Engineer: How does a helical binder grip a surface where small alanines, glycines and a proline lie among larger nonpolar and charged side chains? That is the problem posed by this DUF4304 domain-containing protein from Mesorhizobium, and the starting point is a 92-residue minibinder.

Target: MARQEETGCEPSEEERGMWNEKEIGESLVSAGFRRIRPRNWARRTGDVVQLVNLQRSQWSKEDNYLNFALWPLVMGEPPSLAENRFPFRLRVETPGGIAAFLPLLERDFGSLLRLRESIGAYRAVAWVTLELRAILDD

Starting binder: MTFRQFLQVMKDSGYGSPEEIKIFEEYFSTVLGLWRSYKSQKRRLEERFREDGSISKEEQKAALRKLYKAYQKEVKKADKEYLRREAEARRQ

Predicted starting complex, target first:
């Protein structure tokens, strides 16, 4: 039996996560993100690049995680749009919560100034390189 | 970050009022409850499929899809309620 291009005939795995990729993608595109590859969106907001990635949990196929990363353009252009190369990274592991998280993309992460003002609240949960910490220190 | 950590971030943020924190707390409690209920119902449904070999694969997929869609609908309701309550709290 020839297999059709309906690899989407196995939708259950993508439908079993807490985060619906289509709904998240629509919200991110509406906020000015561009899909740069499957499960990955990026945008440039003034003086930072923001990247959002949906990562499947290795602990449960029904779970996925939202990863957020930020690159301040004062460091130059990012050499790649790969989350693990960004100096600020934050994983959101909650079961849902997109309505509470999305506003933070502007409020806390919309610019280098906003990040400087908000970073204290995230120091226990975010990965921040020493270079970025030096930039953020007044 | 986990739910508890996310809540702590909101509490430590310079932009959240006590009322906004309460709204956030209630929202996450709701969403967590919906997820747990969905997983429990899904597990029970899958157990029934294993016990009753007469249920076709198509019927199994349809039932699981319906359950997931019901869960999604409730999460979207919670999202809308949170945004409405948050907007109202900011006007104070």
């Amino acid at each position: 039996m020839a297999r059709q291009e309906e690899t989407g005939c196995e939708p259950s795995e993508e439908e079993r996560g807490m985060w619906n990729e289509k709904e998240i993608g629509e919200s991110l595109v509406s906020a000015g993100f561009r899909r740069i590859r499957p499960r990955n969106w990026a945008r440039r907001t003034g003086d930072v690049v923001q990247l959002v990635n949906l990562q499947r949990s290795q602990w449960s196929k029904e779970d996925n995680y939202l990863n957020f990363a930020l690159w301040p353009l004062v460091m130059g252009e990012p050499p790649s749009l790969a989350e693990n190369r960004f100096p600020f990274r934050l994983r959101v592991e909650t079961p849902g919560g997109i309505a509470a998280f999305l506003p933070l993309l502007e409020r806390d992460f919309g610019s280098l100034l906003r990040l400087r003002e908000s970073i204290g609240a995230y120091r226990a949960v975010a990965w921040v390189t020493l270079e970025l910490r030096a930039i953020l220190d007044d | 970050m986990t739910f508890r950590q996310f809540l702590q971030v909101m509490k430590d943020s310079g932009y959240g009022s006590p009322e906004e924190i309460k709204i956030f707390e209630e929202y996450f409690s709701t969403v967590l409850g919906l997820w747990r209920s969905y997983k429990s119902q899904k597990r029970r449904l899958e157990e029934r499929f294993r016990e009753d070999g007469s249920i076709s694969k198509e019927e199994q997929k349809a039932a699981l899809r319906k359950l997931y869609k019901a869960y999604q609908k409730e999460v979207k309701k919670a999202d809308k309620e949170y945004l409405r309550r948050e907007a109202e709290a900011r006007r104070q």

Analyst: Every structure and effect here is computed, not measured. The binder's first helix lies against target L104 and A121, its second against the T94 to G97 loop, and its third against A99. Each variant is compared with the baseline, the best design so far.

Engineer: How does V9I/F28Y alter the interaction with the target?

Analyst: The predicted interaction is greatly diminished. In the first helix, I9 keeps valine's contacts with target A121 and Y122. In the second, F28 rests on target T94 and G97, whereas Y28 finds no lasting contact. The added hydroxyl may fit poorly against that loop, though the two replacements are not separated.

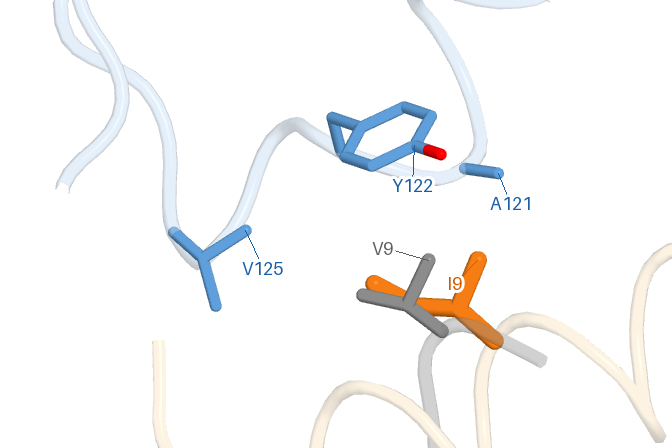
V9I near target A121, Y122 and V125, with the old side chain gray, the new one orange and target residues blue. Dashes in these pictures mark polar contacts in a single prediction; the text counts only contacts that most of the models share.

Engineer: How does F6M/Y15T compare with the baseline in affinity?

Analyst: It is predicted to fall short. The F6 ring in the first helix reaches target T94, A100, F101 and L104, while M6 reaches only L104, and the binder shifts. Loop residue T15 stays against target R107 and adds a hydrogen bond to D108. That bond may not repay the lost nonpolar coverage.

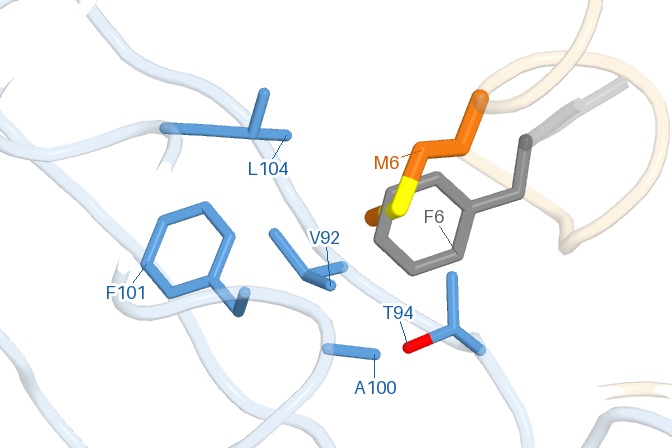
F6M near target T94, A100, F101 and L104, with the old binder laid onto the new pose.

Engineer: Does V31L/R65K make the binder bind better?

Analyst: Yes, predicted binding goes up, and this becomes the baseline. The contacts do not explain why. V31 in the second helix lies on target G96, while L31 only grazes P95, G96 and G97. In the third helix, K65 gives up arginine's contact with target E15.

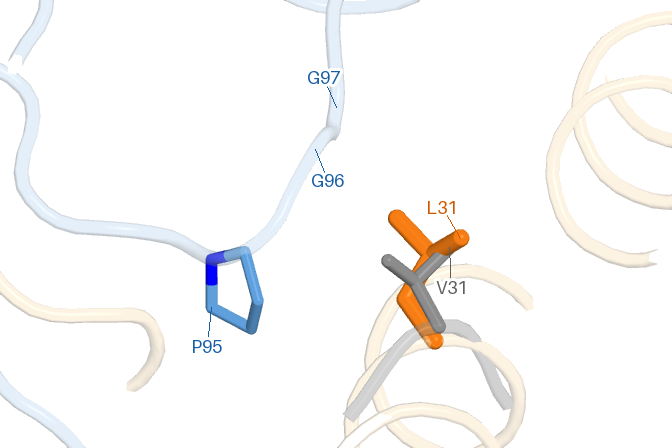
V31L beside target P95, G96 and G97.

Engineer: I need a binder at least as good as the baseline. Does E46I/E86M clear that bar?

Analyst: Yes, it is predicted to surpass it, so both replacements carry forward. These positions, in the second and third helices, make no sustained target contact before or after. Elsewhere, binder F28 and L31 settle onto target P95 as W35 leaves it, and M10 leaves target L104. Any benefit from removing the two negative charges is presumably indirect.

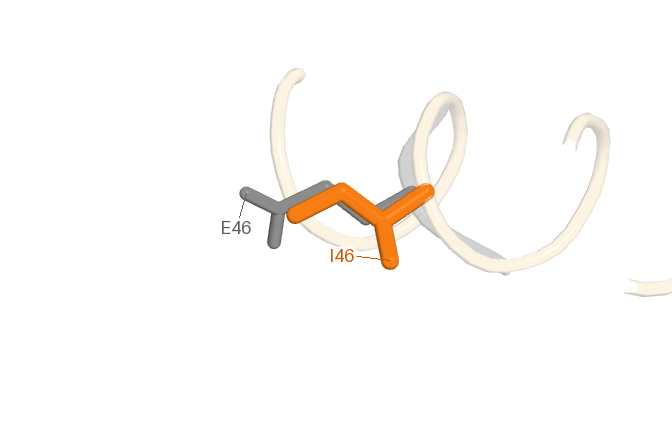
E46I, with the old binder laid onto the new pose and no target residue close enough to draw.

Engineer: What does M1A/L83V do to the interaction?

Analyst: It weakens it sharply in the prediction. At the binder's N-terminus, M1 lies against target L90, V92 and V125 and forms backbone hydrogen bonds with R91 and E93. A1 keeps those bonds but, of the three nonpolar partners, only V125. In the third helix, V83 scarcely reaches target A99, which leucine covers. Both shorter side chains give up packing, so either could be responsible.

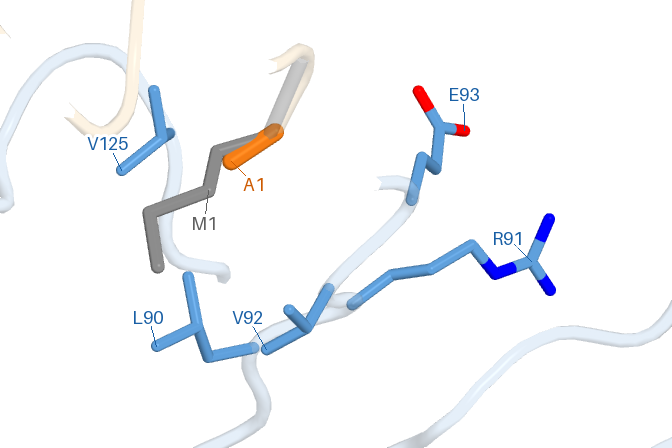
M1A beside target L90, R91, V92, E93 and V125.

Engineer: Where does L31V/D79A stand against the baseline?

Analyst: Far below it in predicted affinity. Returning to valine loosens position 31's hold on target P95. In the third helix, D79 touches target A99 and sits near the like-charged E23, while A79 meets W19 instead. The binder shifts, and its Y27 loses a hydrogen bond to the A99 backbone while gaining one to G96. Relieving the apparent repulsion is not enough here.

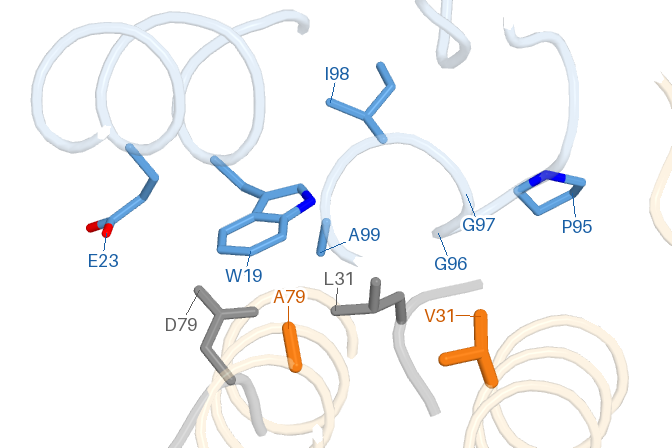
D79A and L31V near target W19, E23, P95 and A99.

Engineer: Is binding any better with F3H/Y82F?

Analyst: No, it is predicted to be much worse. In the first helix, H3 lies against target T94 and P95, where F3 only skims E15 and T94. In the third, F82 keeps tyrosine's contacts with target A99 and A100. Those direct contacts do not explain the drop, but binder Y27 loses its bond to the A99 backbone and F28 leaves target G97, suggesting a disturbance of the second helix.

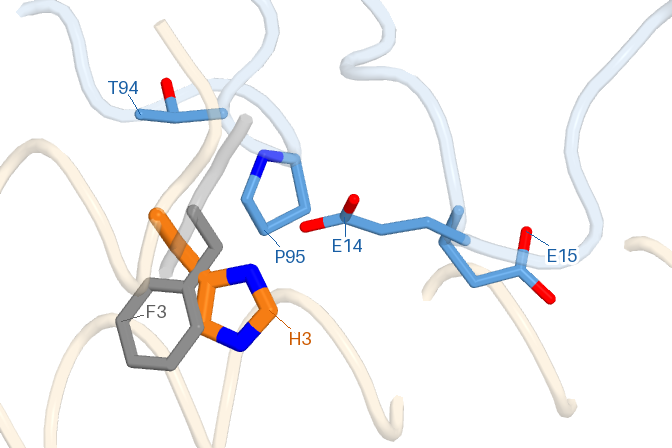
F3H near target E14, E15, T94 and P95.

Engineer: Does L31V/Q72N at least match the baseline?

Analyst: No, the prediction puts it far short. V31 again only brushes the loop around target P95. Q72, in the third helix, hydrogen-bonds to target N20, whereas N72, one carbon shorter, loses that bond and just grazes E23 and E26. Reach may matter at both positions. Two large losses now include L31V, though each has a second replacement.

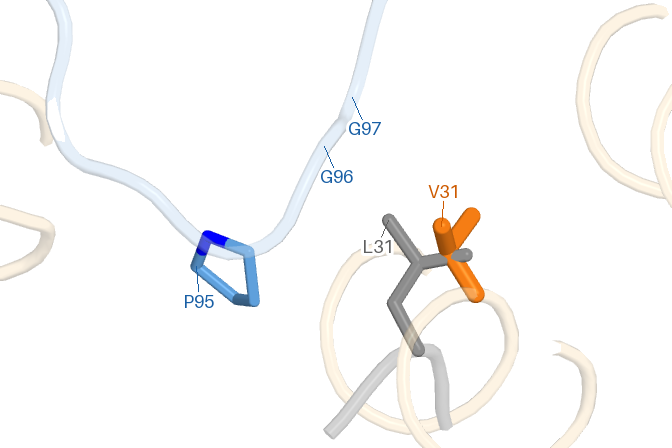
L31V beside target P95, G96 and G97.

Engineer: How does S13L/F28Q change the interaction?

Analyst: It is greatly diminished in the model. L13, in the first helix, exchanges serine's hydrogen bond to target R107 for contact with S118 and A121. Q28 bonds to the target G96 backbone and still meets P95, but loses the ring's contacts with T94, G97 and A100. Together with F28Y, this suggests that polar groups suit position 28 poorly, although neither variant isolates it.

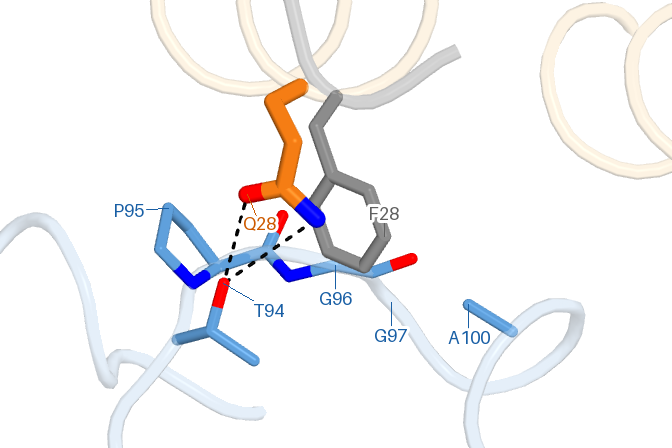
F28Q among target T94, P95, G96, G97 and A100.

Engineer: How does the affinity of F6I/D79I compare?

Analyst: It is expected to fall far short of the baseline. F6 rests on target A100 and L104, but I6 makes only glancing contact with V92 and L104. I79 keeps target A99 and adds W19, and the binder shifts. A branched side chain at position 6 may lack the ring's reach, though losing D79 could also contribute.

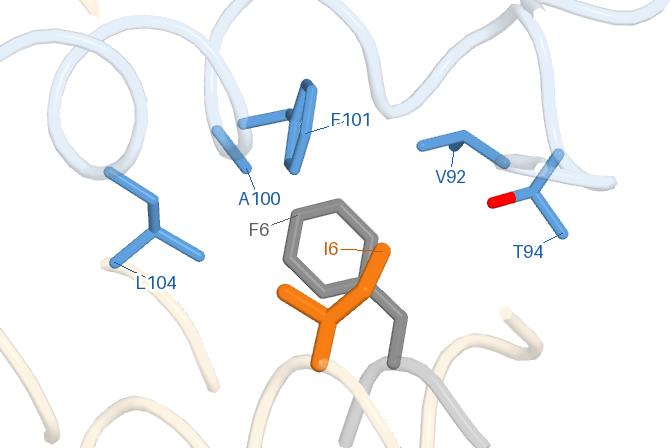
F6I near target V92, T94, A100, F101 and L104.

Engineer: Does T2R/W35Y improve binding?

Analyst: No, predicted binding stays about the same, and the baseline stands. Near the N-terminus, R2 forms a salt bridge with target E93 and a hydrogen bond to the E15 backbone, where threonine hardly makes contact. In the second helix, Y35 keeps tryptophan's contact with target M18 and trades E62 for R16 and P95. Binder F28 and L31 both leave P95, however, so gains and losses may cancel.

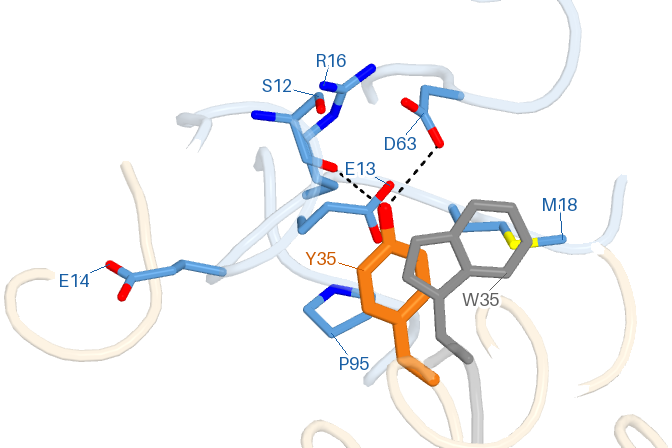
W35Y near target R16, M18, D63 and P95.

Engineer: Is F6M/Y15D at least as good as the baseline?

Analyst: No, it is predicted to fall short. M6 again holds target L104 but loses A100. D15 is only marginally in touch with target R107, which tyrosine lies against, so an opposite charge does not guarantee a salt bridge. Methionine's poorer coverage is a plausible cause shared with F6M/Y15T, but both variants also remove Y15.

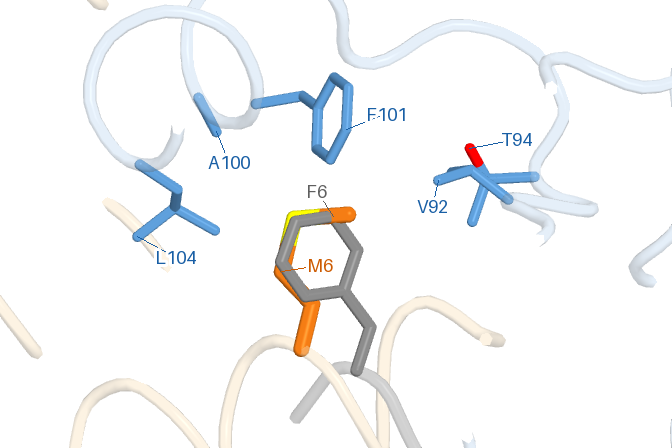
F6M near target V92, T94, A100, F101 and L104.

Engineer: What is the effect of M1N/D79I on the interaction?

Analyst: The computed interaction is much weaker. N1 retains none of methionine's packing or backbone bonds, I79 lies against target A99 and L102, and the binder adopts a different pose. The nonpolar side chain may help anchor the N-terminus. Still, all three variants replacing D79 also move the binder, so the cause remains open.

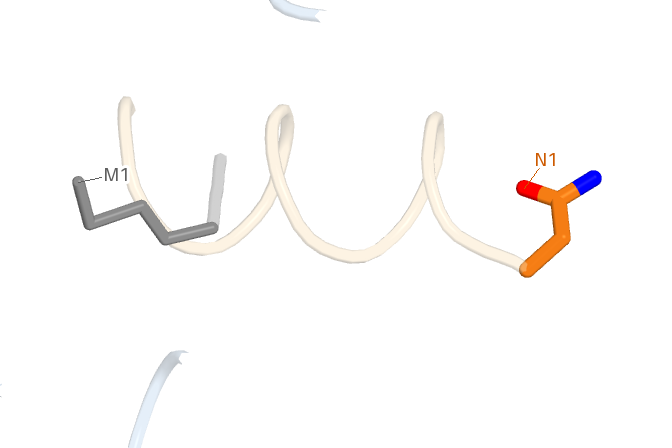
M1N, with the old binder laid onto the new pose and no target residue close enough to draw.

Engineer: How does Y27F/L32Q measure up against the baseline?

Analyst: Its predicted affinity is far lower. Both positions are in the second helix. Y27 covers target G97, A99 and A100 and hydrogen-bonds to the A99 backbone, while F27, lacking the hydroxyl, keeps only A100. Q32 loses leucine's contacts with target E14 and P95. The missing bond and the missing nonpolar contact could each loosen this helix.

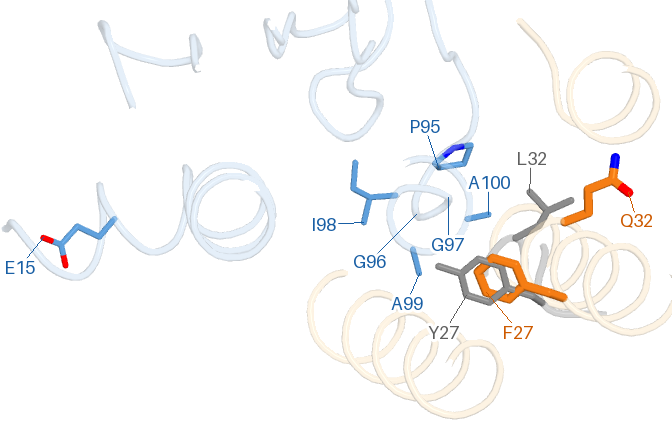
Y27F and L32Q near target P95, G97, A99 and A100.

Engineer: Does F6W/Y15L bind the target better?

Analyst: Yes, predicted binding rises, making this the new baseline. Where F6 touches target A100 and L104, W6 also reaches V92, T94 and F101. L15 preserves tyrosine's contact with target R107. The larger ring probably fills this mostly nonpolar patch better, which fits the losses with methionine and isoleucine, although L15 may share the credit.

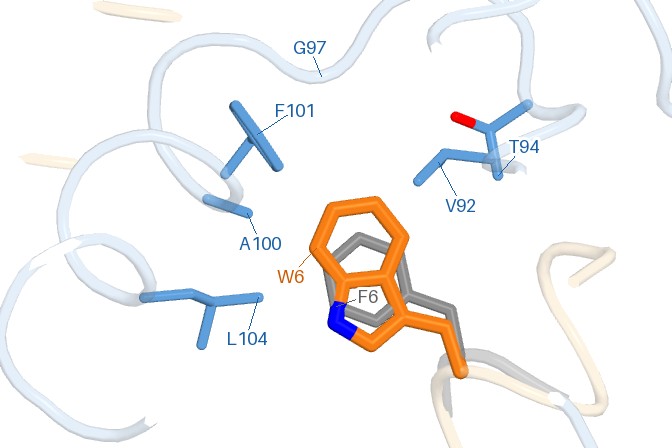
F6W among target V92, T94, G97, A100, F101 and L104.

Engineer: Does Y27I/L32V meet the bar that baseline sets?

Analyst: No, it is predicted to miss by a wide margin. I27 loses tyrosine's contacts with target G97 and A100 and its bond to the A99 backbone, and V32 no longer reaches P95. Both replacements are nonpolar, so hydrophobicity alone seems insufficient. These shorter, beta-branched residues also tend to suit a helix less well than leucine does.

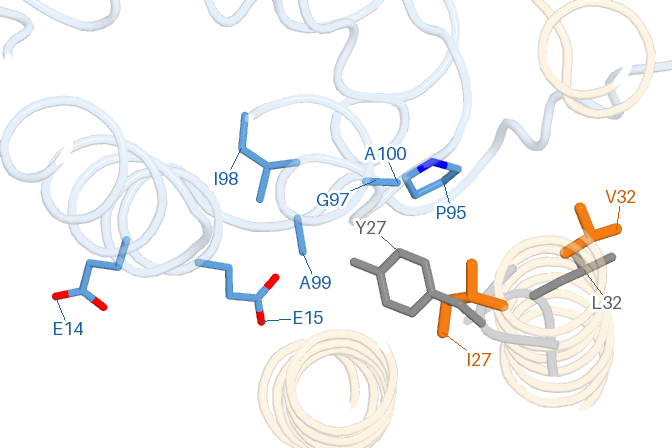
Y27I and L32V near target P95, G97, A99 and A100.

Engineer: How does I46Y/Y68L alter the interaction?

Analyst: It leaves the predicted interaction essentially unaltered, so neither replacement is kept. Position 46 stays clear of the target. In the third helix, L68 meets target M18, where Y68 only skims N20. Binder Y38 gains a hydrogen bond to target E62, and K76 a salt bridge with E23, but these additions bring no evident benefit.

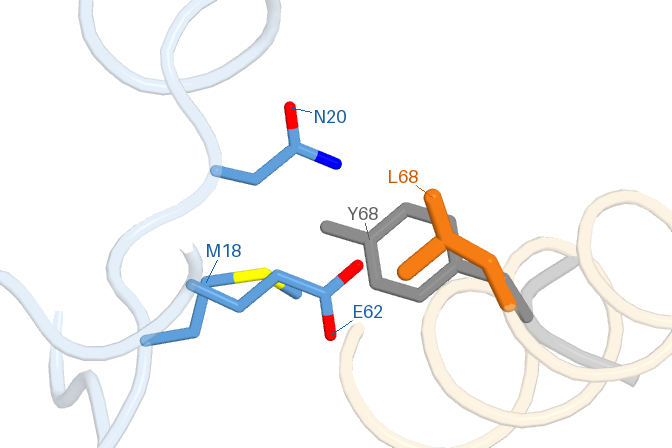
Y68L near target M18, N20 and E62.

Engineer: Which design is best overall?

Analyst: The one carrying F6W/Y15L/V31L/E46I/R65K/E86M. It is predicted to bind far better than the starting design, with a confidently modelled interface.

Final binder: MTFRQWLQVMKDSGLGSPEEIKIFEEYFSTLLGLWRSYKSQKRRLIERFREDGSISKEEQKAALKKLYKAYQKEVKKADKEYLRRMAEARRQ

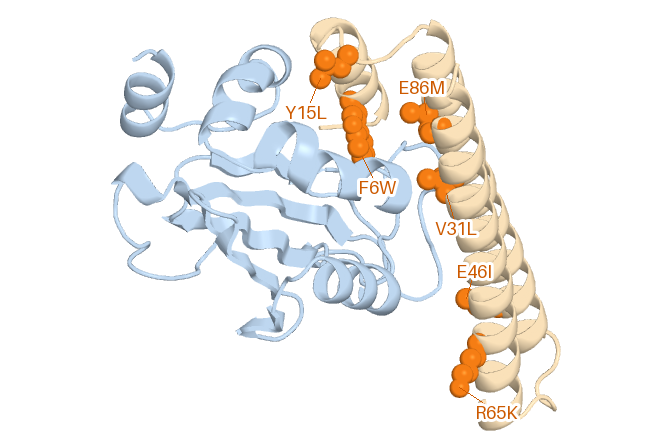
The final complex, with the target pale blue, the binder pale orange and the side chains that differ from the start as orange spheres.

Engineer: What does this target want from a binder?

Analyst: The predictions favor broad nonpolar coverage with a few well-placed hydrogen bonds, though paired replacements make each preference an inference. Binder position 6 appears to want a large aromatic, best of all tryptophan, against target V92, T94, A100, F101 and L104. Methionine at position 1 covers target L90 and V125 while its backbone bonds to R91 and E93.

Along the target's T94 to A100 stretch, the predictions favor binder Y27 for its ring and its bond to the A99 backbone, F28 for its nonpolar face, and leucines at 31, 32 and 83. They also support keeping Q72 within reach of target N20, and D79 despite the nearby target E23. Leucine serves at position 15, beside target R107.

They argue against shortening these side chains, putting polar groups at 1, 28 or 32, or counting on extra salt bridges to make up for lost packing.